Mutations in a minibinder against a DUF4369 domain-containing protein

The target is a DUF4369 domain-containing protein from Sphingobacteriaceae.

Target sequence: MKCKKTFLYLMLLLIYLPFSGWAGNIEKYQQGYYLDSVQHKIEGLIAFDGSSCQYFFFKKKLGDKETKVNVAQCSRFDIGEHVFERIDHIDFVTMVRKRPIDSAFAELLENGTVKLYKISLELSKMDGAHKMSSTAAQLSGTDGGGLSGYLTKTRVYYYMKRDNETKYTRVESRKSKFKPQMEAYLKDKADVIAQLKNNKDYSYNNLELILKDYNK

Starting binder sequence: MSEKFKNIMKRLIEYIKKIKIEDEELRKRLLEAADELDSLDYSKMTKGEVVRAYLAVIDGVDNSELDEEDKNNIIEFLLSAAYTVLDAL

Predicted starting complex, target first:
């Protein structure tokens, strides 16, 4: 029992530890592609840390030197079934409102008359927050509920856009604002409006369902 | 305390006053906690004492009945304030 599990673990470790400083990045790489500035499809391995919405790492093949690709260099990338597009001129602000994000890579969740995008991020990955995370780890000790835990908590934001609009609309997550916003934005489909008023499943937690029904 | 810290705390208090919190006891407790953090004499505190004071308030916000967006915004203010203090100590 001991020797069998230990041997298997050692064999897997040998495969994935040829470059100790990058072991985590290798585990995150998945087959995909991105579109460069002239819309050429570039296939390879993509590591997208969903906690940073402004760049991903790319390799042609495992073992190659990684390249950092940011929102200025890429309009779209795909990892398996997940599609990510650059969205621009968003009204997203972080922390105390002085370092807004203008452009981000967002996952395209619904693609129709209204497009639905999701941005995931951690505060620890934004605007010099790594110093705060290091300090919190030192002072909080081993308590997983320490200050550093709140910096690494994943936060999710949604944006909607129609093709005829110039701006992305951030979806309101507040209970009192969500349904009024959706009723105003989707008002041209009476059956969807009726569902917003009468169907408890038409809530913020089921935003994809709402927009899938709208886009039918 | 620094101008940065004072600005963060002023904006936090203004934010709490602006948002609609139907539970008046919760609203009162949030304002009292923010005022207490704003009034502390940090020159007489250790880094550990600062961390514990801010964690108590942050945990209270996280466990409250506030909408998730309001929790996130208030916690961002509190984290920014805490690290401004900790960086100065």
């Amino acid at each position: 029992m001991k020797c069998k599990k230990t041997f298997l673990y050692l064999m897997l470790l040998l495969i994935y530890l040829p470059f100790s400083g990058w072991a985590g990045n290798i585990e995150k790489y998945q087959q995909g592609y991105y579109l460069d500035s002239v819309q050429h499809k570039i296939e390879g391995l993509i590591a997208f840390d969903g906690s940073s919405c402004q760049y991903f790492f790319f390799k042609k093949k495992l073992g190659d030197k990684e390249t950092k690709v940011n929102v200025a260099q890429c309009s779209r990338f795909d990892i398996g079934e997940h599609v990510f597009e650059r969205i621009d001129h968003i009204d997203f602000v972080t922390m105390v409102r002085k370092r807004p994000i203008d452009s981000a890579f967002a996952e395209l969740l619904e693609n129709g008359t209204v497009k639905l995008y999701k941005i995931s991020l951690e505060l620890s990955k934004m605007d010099g927050a790594h110093k705060m995370s290091s300090t919190a780890a030192q002072l909080s000790g081993t308590d997983g509920g320490g200050l550093s835990g709140y910096l690494t908590k994943t936060r999710v934001y949604y944006y909607m856009k129609r093709d005829n609009e110039t701006k992305y609309t951030r979806v309101e997550s507040r209970k009192s604002k969500f349904k009024p916003q959706m009723e105003a934005y989707l008002k041209d489909k009476a059956d969807v409006i009726a569902q917003l008023k009468n169907n408890k499943d038409y809530s913020y937690n089921n935003l994809e369902l709402i927009l899938k029904d709208y886009n039918k | 305390m620094s101008e940065k810290f004072k600005n963060i705390m002023k904006r936090l208090i203004e934010y709490i006053k602006k948002i609609k919190i139907e539970d008046e006891e919760l609203r009162k407790r949030l304002l009292e906690a923010a005022d207490e953090l704003d009034s502390l004499d940090y020159s007489k505190m250790t880094k550990g004492e600062v961390v514990r004071a801010y964690l108590a308030v942050i945990d209270g916000v996280d466990n409250s009945e506030l909408d998730e967006e309001d929790k996130n915004n208030i916690i961002e203010f509190l984290l920014s304030a805490a690290y401004t203090v900790l960086d100065a100590l």

Every structure and outcome here reflects a computer prediction of the interface, not a laboratory measurement.

Can you tell whether the binder mutation E76I affects binding to the target?

Result: It seems to, as predicted binding weakens sharply. In helix 4, E76 lies against target T94, M95 and L123, hydrogen-bonds to the M95 backbone and pairs with R155. The variant cannot be placed reliably, perhaps because this site needs a polar group. The starting sequence remains the working design.

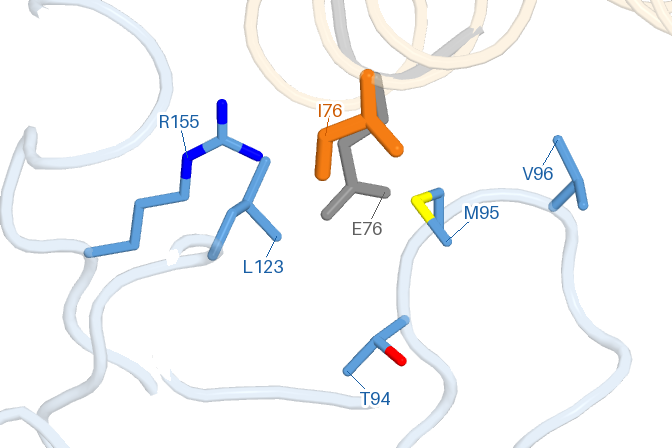
E76I is laid onto the earlier pose, with the old side chain gray, the new one orange and target residues, including M95 and R155, blue. Dashes in these pictures mark polar contacts in a single prediction; a bond that most other predictions lack is treated as absent in the text.

Does the S80H variant bind less well than the working design?

Result: No, it is predicted to bind about as well. Serine only grazes target V96, while histidine rests against V96 and M132. The added contact brings no clear benefit, and S80 stays.

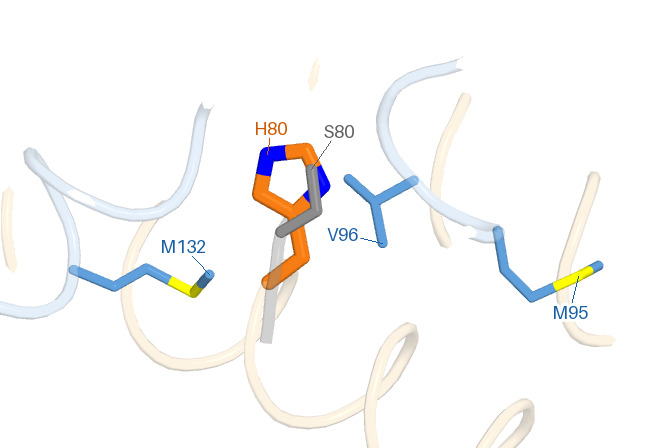
S80H is shown beside target M95, V96 and M132.

Were the binder to carry D67E/E76L/L79F, how would it fare?

Result: Likely far worse than the working design. The original residues touch target R174, the M95/R155 site and the L147/Y150/L151 patch, respectively. No dependable binding arrangement emerges, so the cause is unclear, though position 76 again loses its polarity.

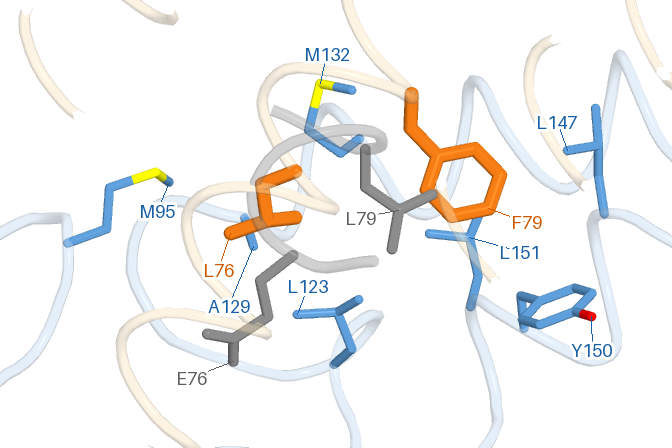
L79F and E76L appear with target M95, L123, L147 and Y150.

Is the binder worse after D35S/E69L/D87E?

Result: No, it is predicted to bind better, and this becomes the working design. E69 forms salt bridges with target R170 and R174 but sits near the negative E172. In a shifted pose, L69 nestles against target F92, Y157 and R170, plausibly a good setting for a nonpolar side chain. Binder E22 gains a salt bridge to target K177, while binder Y15 and D70 lose their bonds to target R174. Positions 35 and 87 make little or no contact, although no mutation is tested alone.

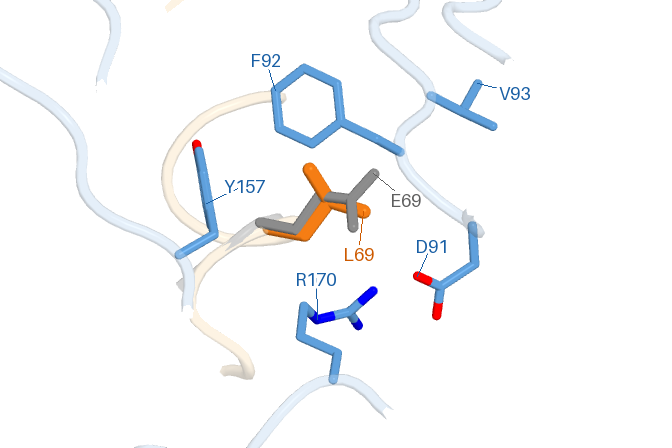
E69L is shown near target F92, Y157 and R170, with the old binder laid onto the new pose.

Can you tell whether K47Y/L86F affects binding?

Result: It doesn't appear to in the prediction. Both positions already touch target L139. Y47 adds a hydrogen bond to that residue's backbone and reaches target T142, while F86 reaches target T135 and L147. These additions bring no evident advantage, and neither mutation is kept.

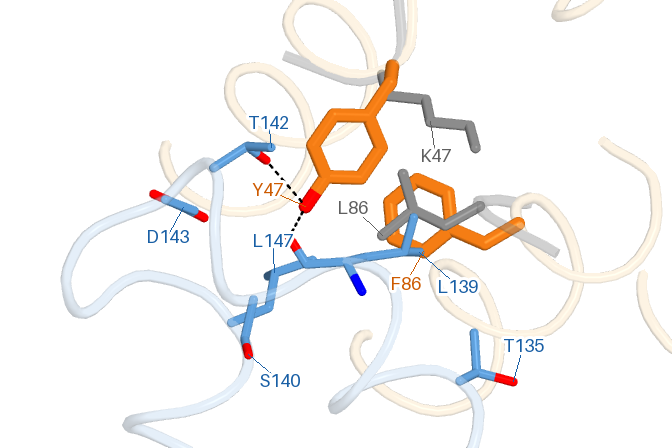
L86F and K47Y appear with target T135, L139, T142 and L147.

Does the L55Q/D67E/L69V variant bind less well than the working design?

Result: Yes, predicted binding is weaker, and the pose is different. Q55 gives up target G146 and L147 while bonding to the L151 backbone. V69 leaves the target's aromatic patch for R174, and E67 pairs with target R174 instead of R170. Lost nonpolar packing may matter, but the mutations' effects cannot be separated.

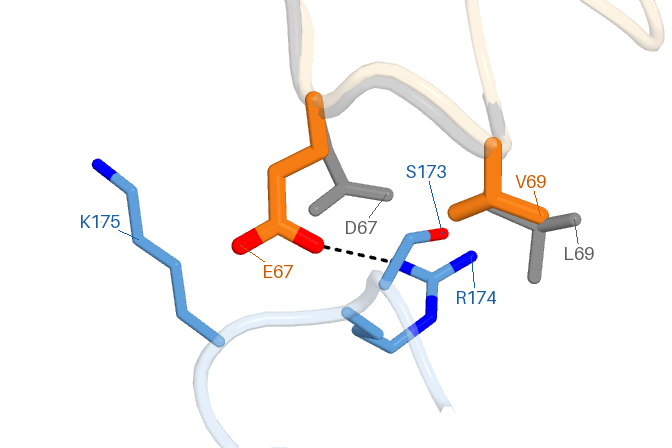
D67E and L69V are shown near target S173, R174 and K175, with the old binder laid onto the new pose.

Were the binder to carry D59R/L69E/E87D, how would it fare?

Result: Likely far worse than the working design. R59 touches target Y150 but lacks aspartate's hydrogen bond to it. The pose shifts, and E69 leaves target F92 and Y157 to sit by R174 and the like-charged E172. Position 87 stays marginal. Either of the first two changes could contribute.

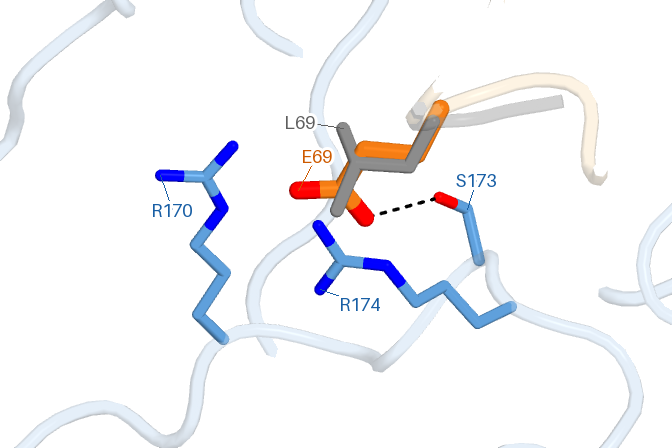
L69E is shown near target R170, S173 and R174, with the old binder laid onto the new pose.

Is the binder worse after I58E?

Result: Yes, it is predicted to bind far worse. I58 in helix 3 lies against target Y150, and the variant finds no convincing placement. Burying a charge beside that ring is probably costly.

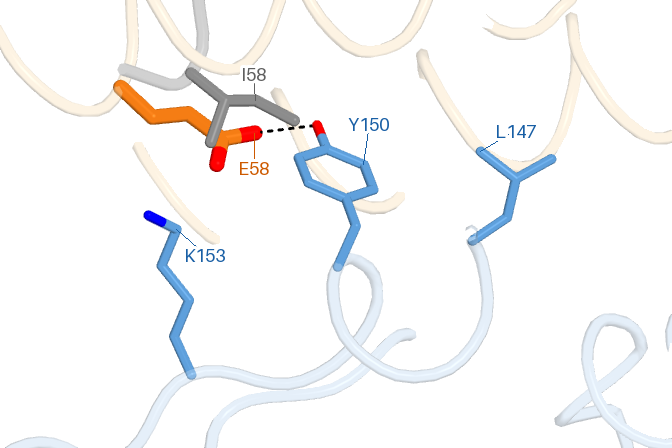
I58E appears with target L147, Y150 and K153.

Can you tell whether N72D/S80H affects binding?

Result: It seems to, as predicted binding improves, and both mutations join the working design. N72 simply rests against target R155, whereas D72 adds a salt bridge to it and a hydrogen bond to target Y157. H80 replaces serine's glancing contacts with packing against target M95 and M132. The earlier neutral S80H result hints that the new charge pair matters, but that test used a different background.

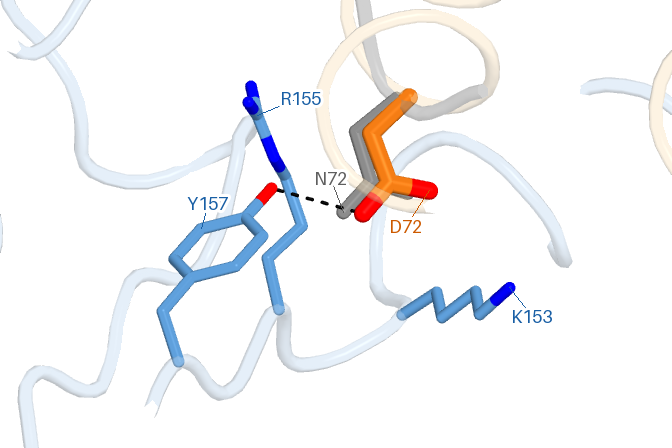
N72D is shown beside target K153, R155 and Y157.

Does the Y54W/D67Q variant bind less well than the working design?

Result: Yes, it is expected to bind less well. The binder's loop residue D67 pairs with target R170 and R174, which neutral glutamine only brushes. Y54 skims target L147, and W54 holds no lasting contact. Lost charge attraction is a plausible cause, though not an isolated one.

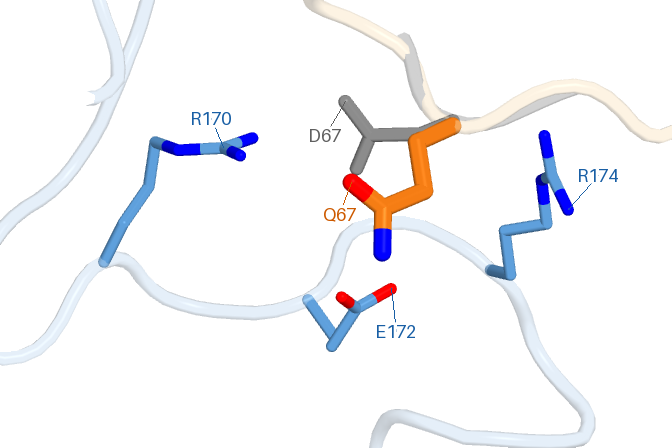
D67Q appears with target R170, E172 and R174.

Were the binder to carry D62H, how would it fare?

Result: Likely worse than the working design. Histidine still leans on target Y150 but loses aspartate's hydrogen bond to it and its salt bridge with target K153. Binder D72 picks up that lysine, apparently without making up the loss.

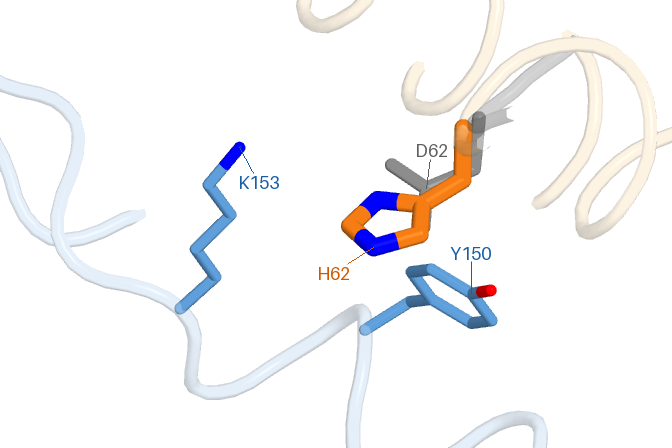
D62H is shown beside target Y150 and K153.

Is the binder worse after L69W/N73L/E76D?

Result: Yes, predicted binding is far worse. W69 keeps leucine's partners and adds target D91. L73 loses asparagine's hydrogen bond to the target V93 backbone, and D76 trades contact with target M95 for a salt bridge to R155. Crowding at 69 or the lost contacts could be responsible.

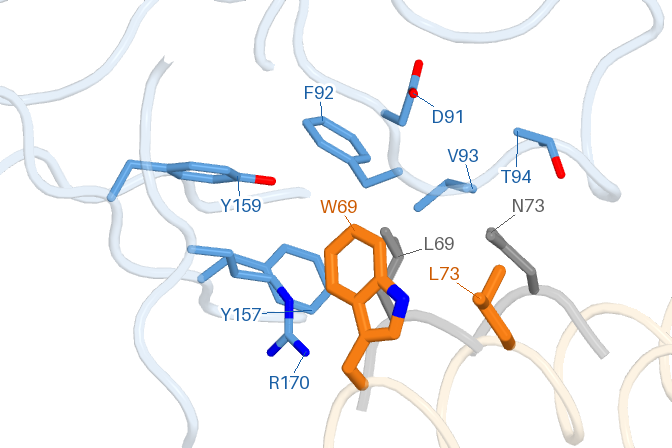
L69W and N73L appear with target D91, F92, V93 and Y157.

Can you tell whether Y54F/D62T/L66K affects binding?

Result: It seems to, as predicted binding weakens greatly. Y54 and L66 scarcely reach the target, while D62 engages target Y150 and K153. Removing that acid may hurt again, but the modelled complex is too uncertain to explain the drop.

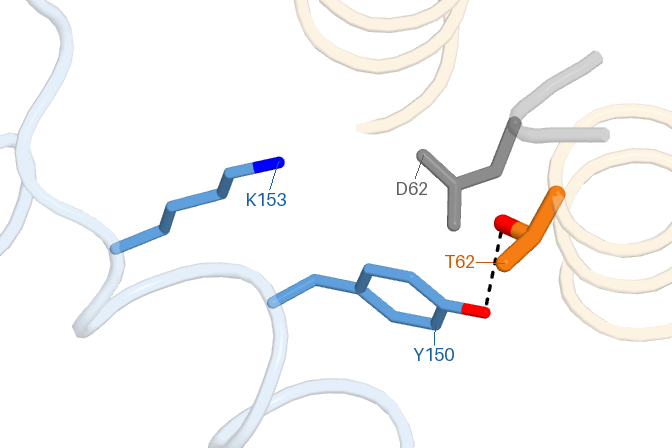
D62T is shown beside target Y150 and K153.

Does the H80A variant bind less well than the working design?

Result: Yes, modelled binding is weaker. Histidine fits against target M95 and M132, whereas alanine only skims V96 and M132. The larger side chain seems useful in this background, despite making little difference in the starting one.

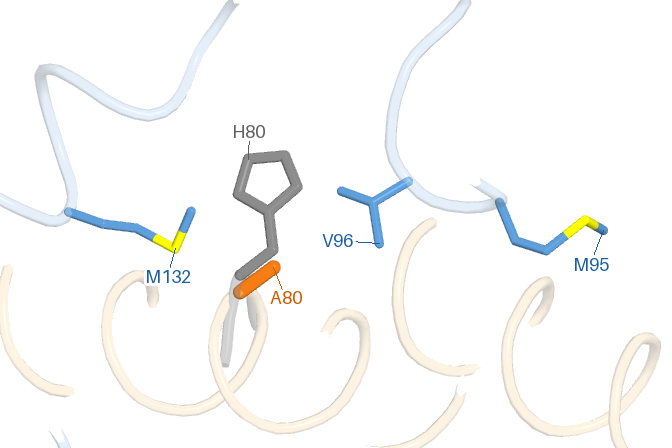
H80A appears with target M95, V96 and M132.

Were the binder to carry G48N/L69V, how would it fare?

Result: Likely on par with the working design, which stays unchanged. Position 48 remains at the fringe near target D143. Valine here preserves leucine's contacts with target F92, Y157 and R170, suggesting that the earlier setback involving L69V depended on its companion mutations or background.

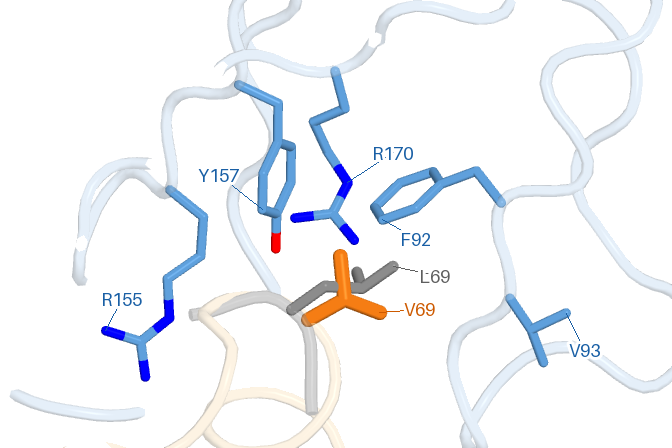
L69V is shown beside target F92, Y157 and R170.

Is the binder worse after E76T?

Result: No, it is predicted to bind far better and becomes the working design. By now E76 touches target M95 and L123 without its original salt bridge. Threonine tucks against target V93, T94 and L123 and hydrogen-bonds to R155. Binder R11 and N73 gain bonds to the target backbone at K98 and D91, although binder D72 loses its salt bridge. Since isoleucine fared badly earlier, threonine's small size and hydroxyl probably matter more than its branching.

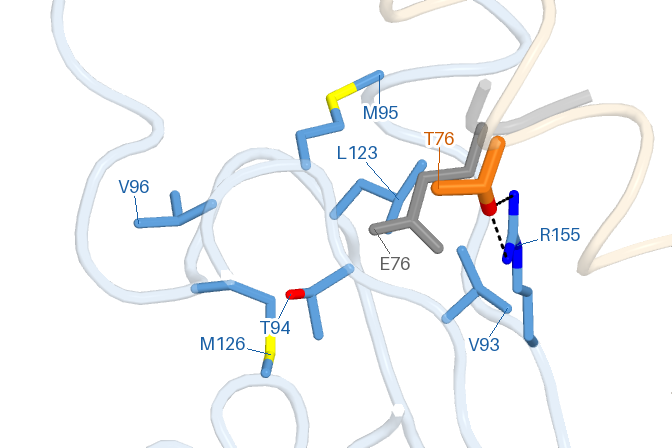
E76T appears with target V93, T94, L123 and R155.

Can you tell whether D67H/D72P/Y83F affects binding?

Result: It seems to, as predicted binding falls steeply. Beforehand, D67 pairs with target R170 and R174, D72 bonds to target R155 and Y157, and Y83 sits among target M132, T135, A136, L147 and L151. The variant has no trustworthy pose to reveal the cause, but it removes acids and a hydroxyl, and proline may distort helix 4.

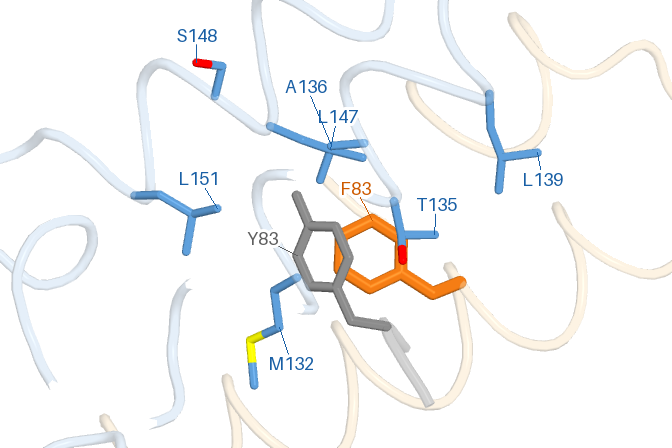
Y83F is shown among target M132, T135, A136, L147 and L151.

The best design overall carries D35S/E69L/N72D/E76T/S80H/D87E. It has a confidently modelled interface and is predicted to bind far better than the start.

Final binder sequence: MSEKFKNIMKRLIEYIKKIKIEDEELRKRLLEAASELDSLDYSKMTKGEVVRAYLAVIDGVDNSELDELDKDNIITFLLHAAYTVLEAL

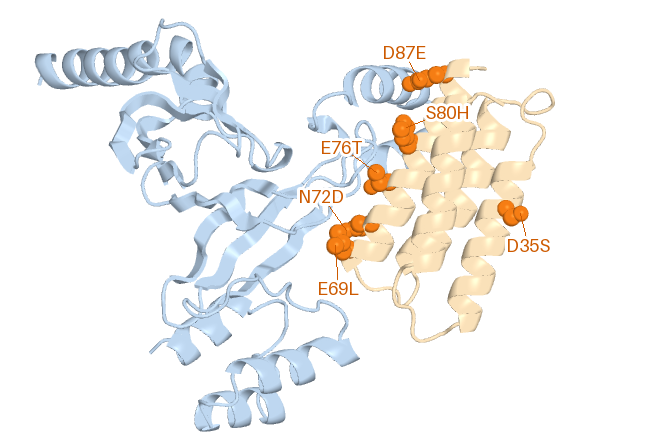
The final complex shows the target in pale blue and the binder in pale orange, with side chains that differ from the start as orange spheres.

Against this target, the predictions favor an interface carried by binder helices 3 and 4. Nonpolar V51, L55, I58 and L79, together with aromatic Y83, cover the target's helical surface around L147 and Y150. The clearest single gain comes from small, polar threonine at binder position 76, beside target R155. Leucine or valine at 69 appears to suit target F92 and Y157, histidine at 80 suits target M95, and asparagine at 73 reaches the target backbone.

Around this core, the favored designs have aspartates at binder positions 59, 62, 67 and 72, facing the target's Y150, K153, R170/R174 and R155/Y157, respectively. The predictions disfavor glutamate at 58, isoleucine at 76, alanine at 80 and loss of the acid at 62. With less certainty, because these mutations come in groups, they also argue against glutamate or tryptophan at 69, an uncharged residue at 67 and proline at 72.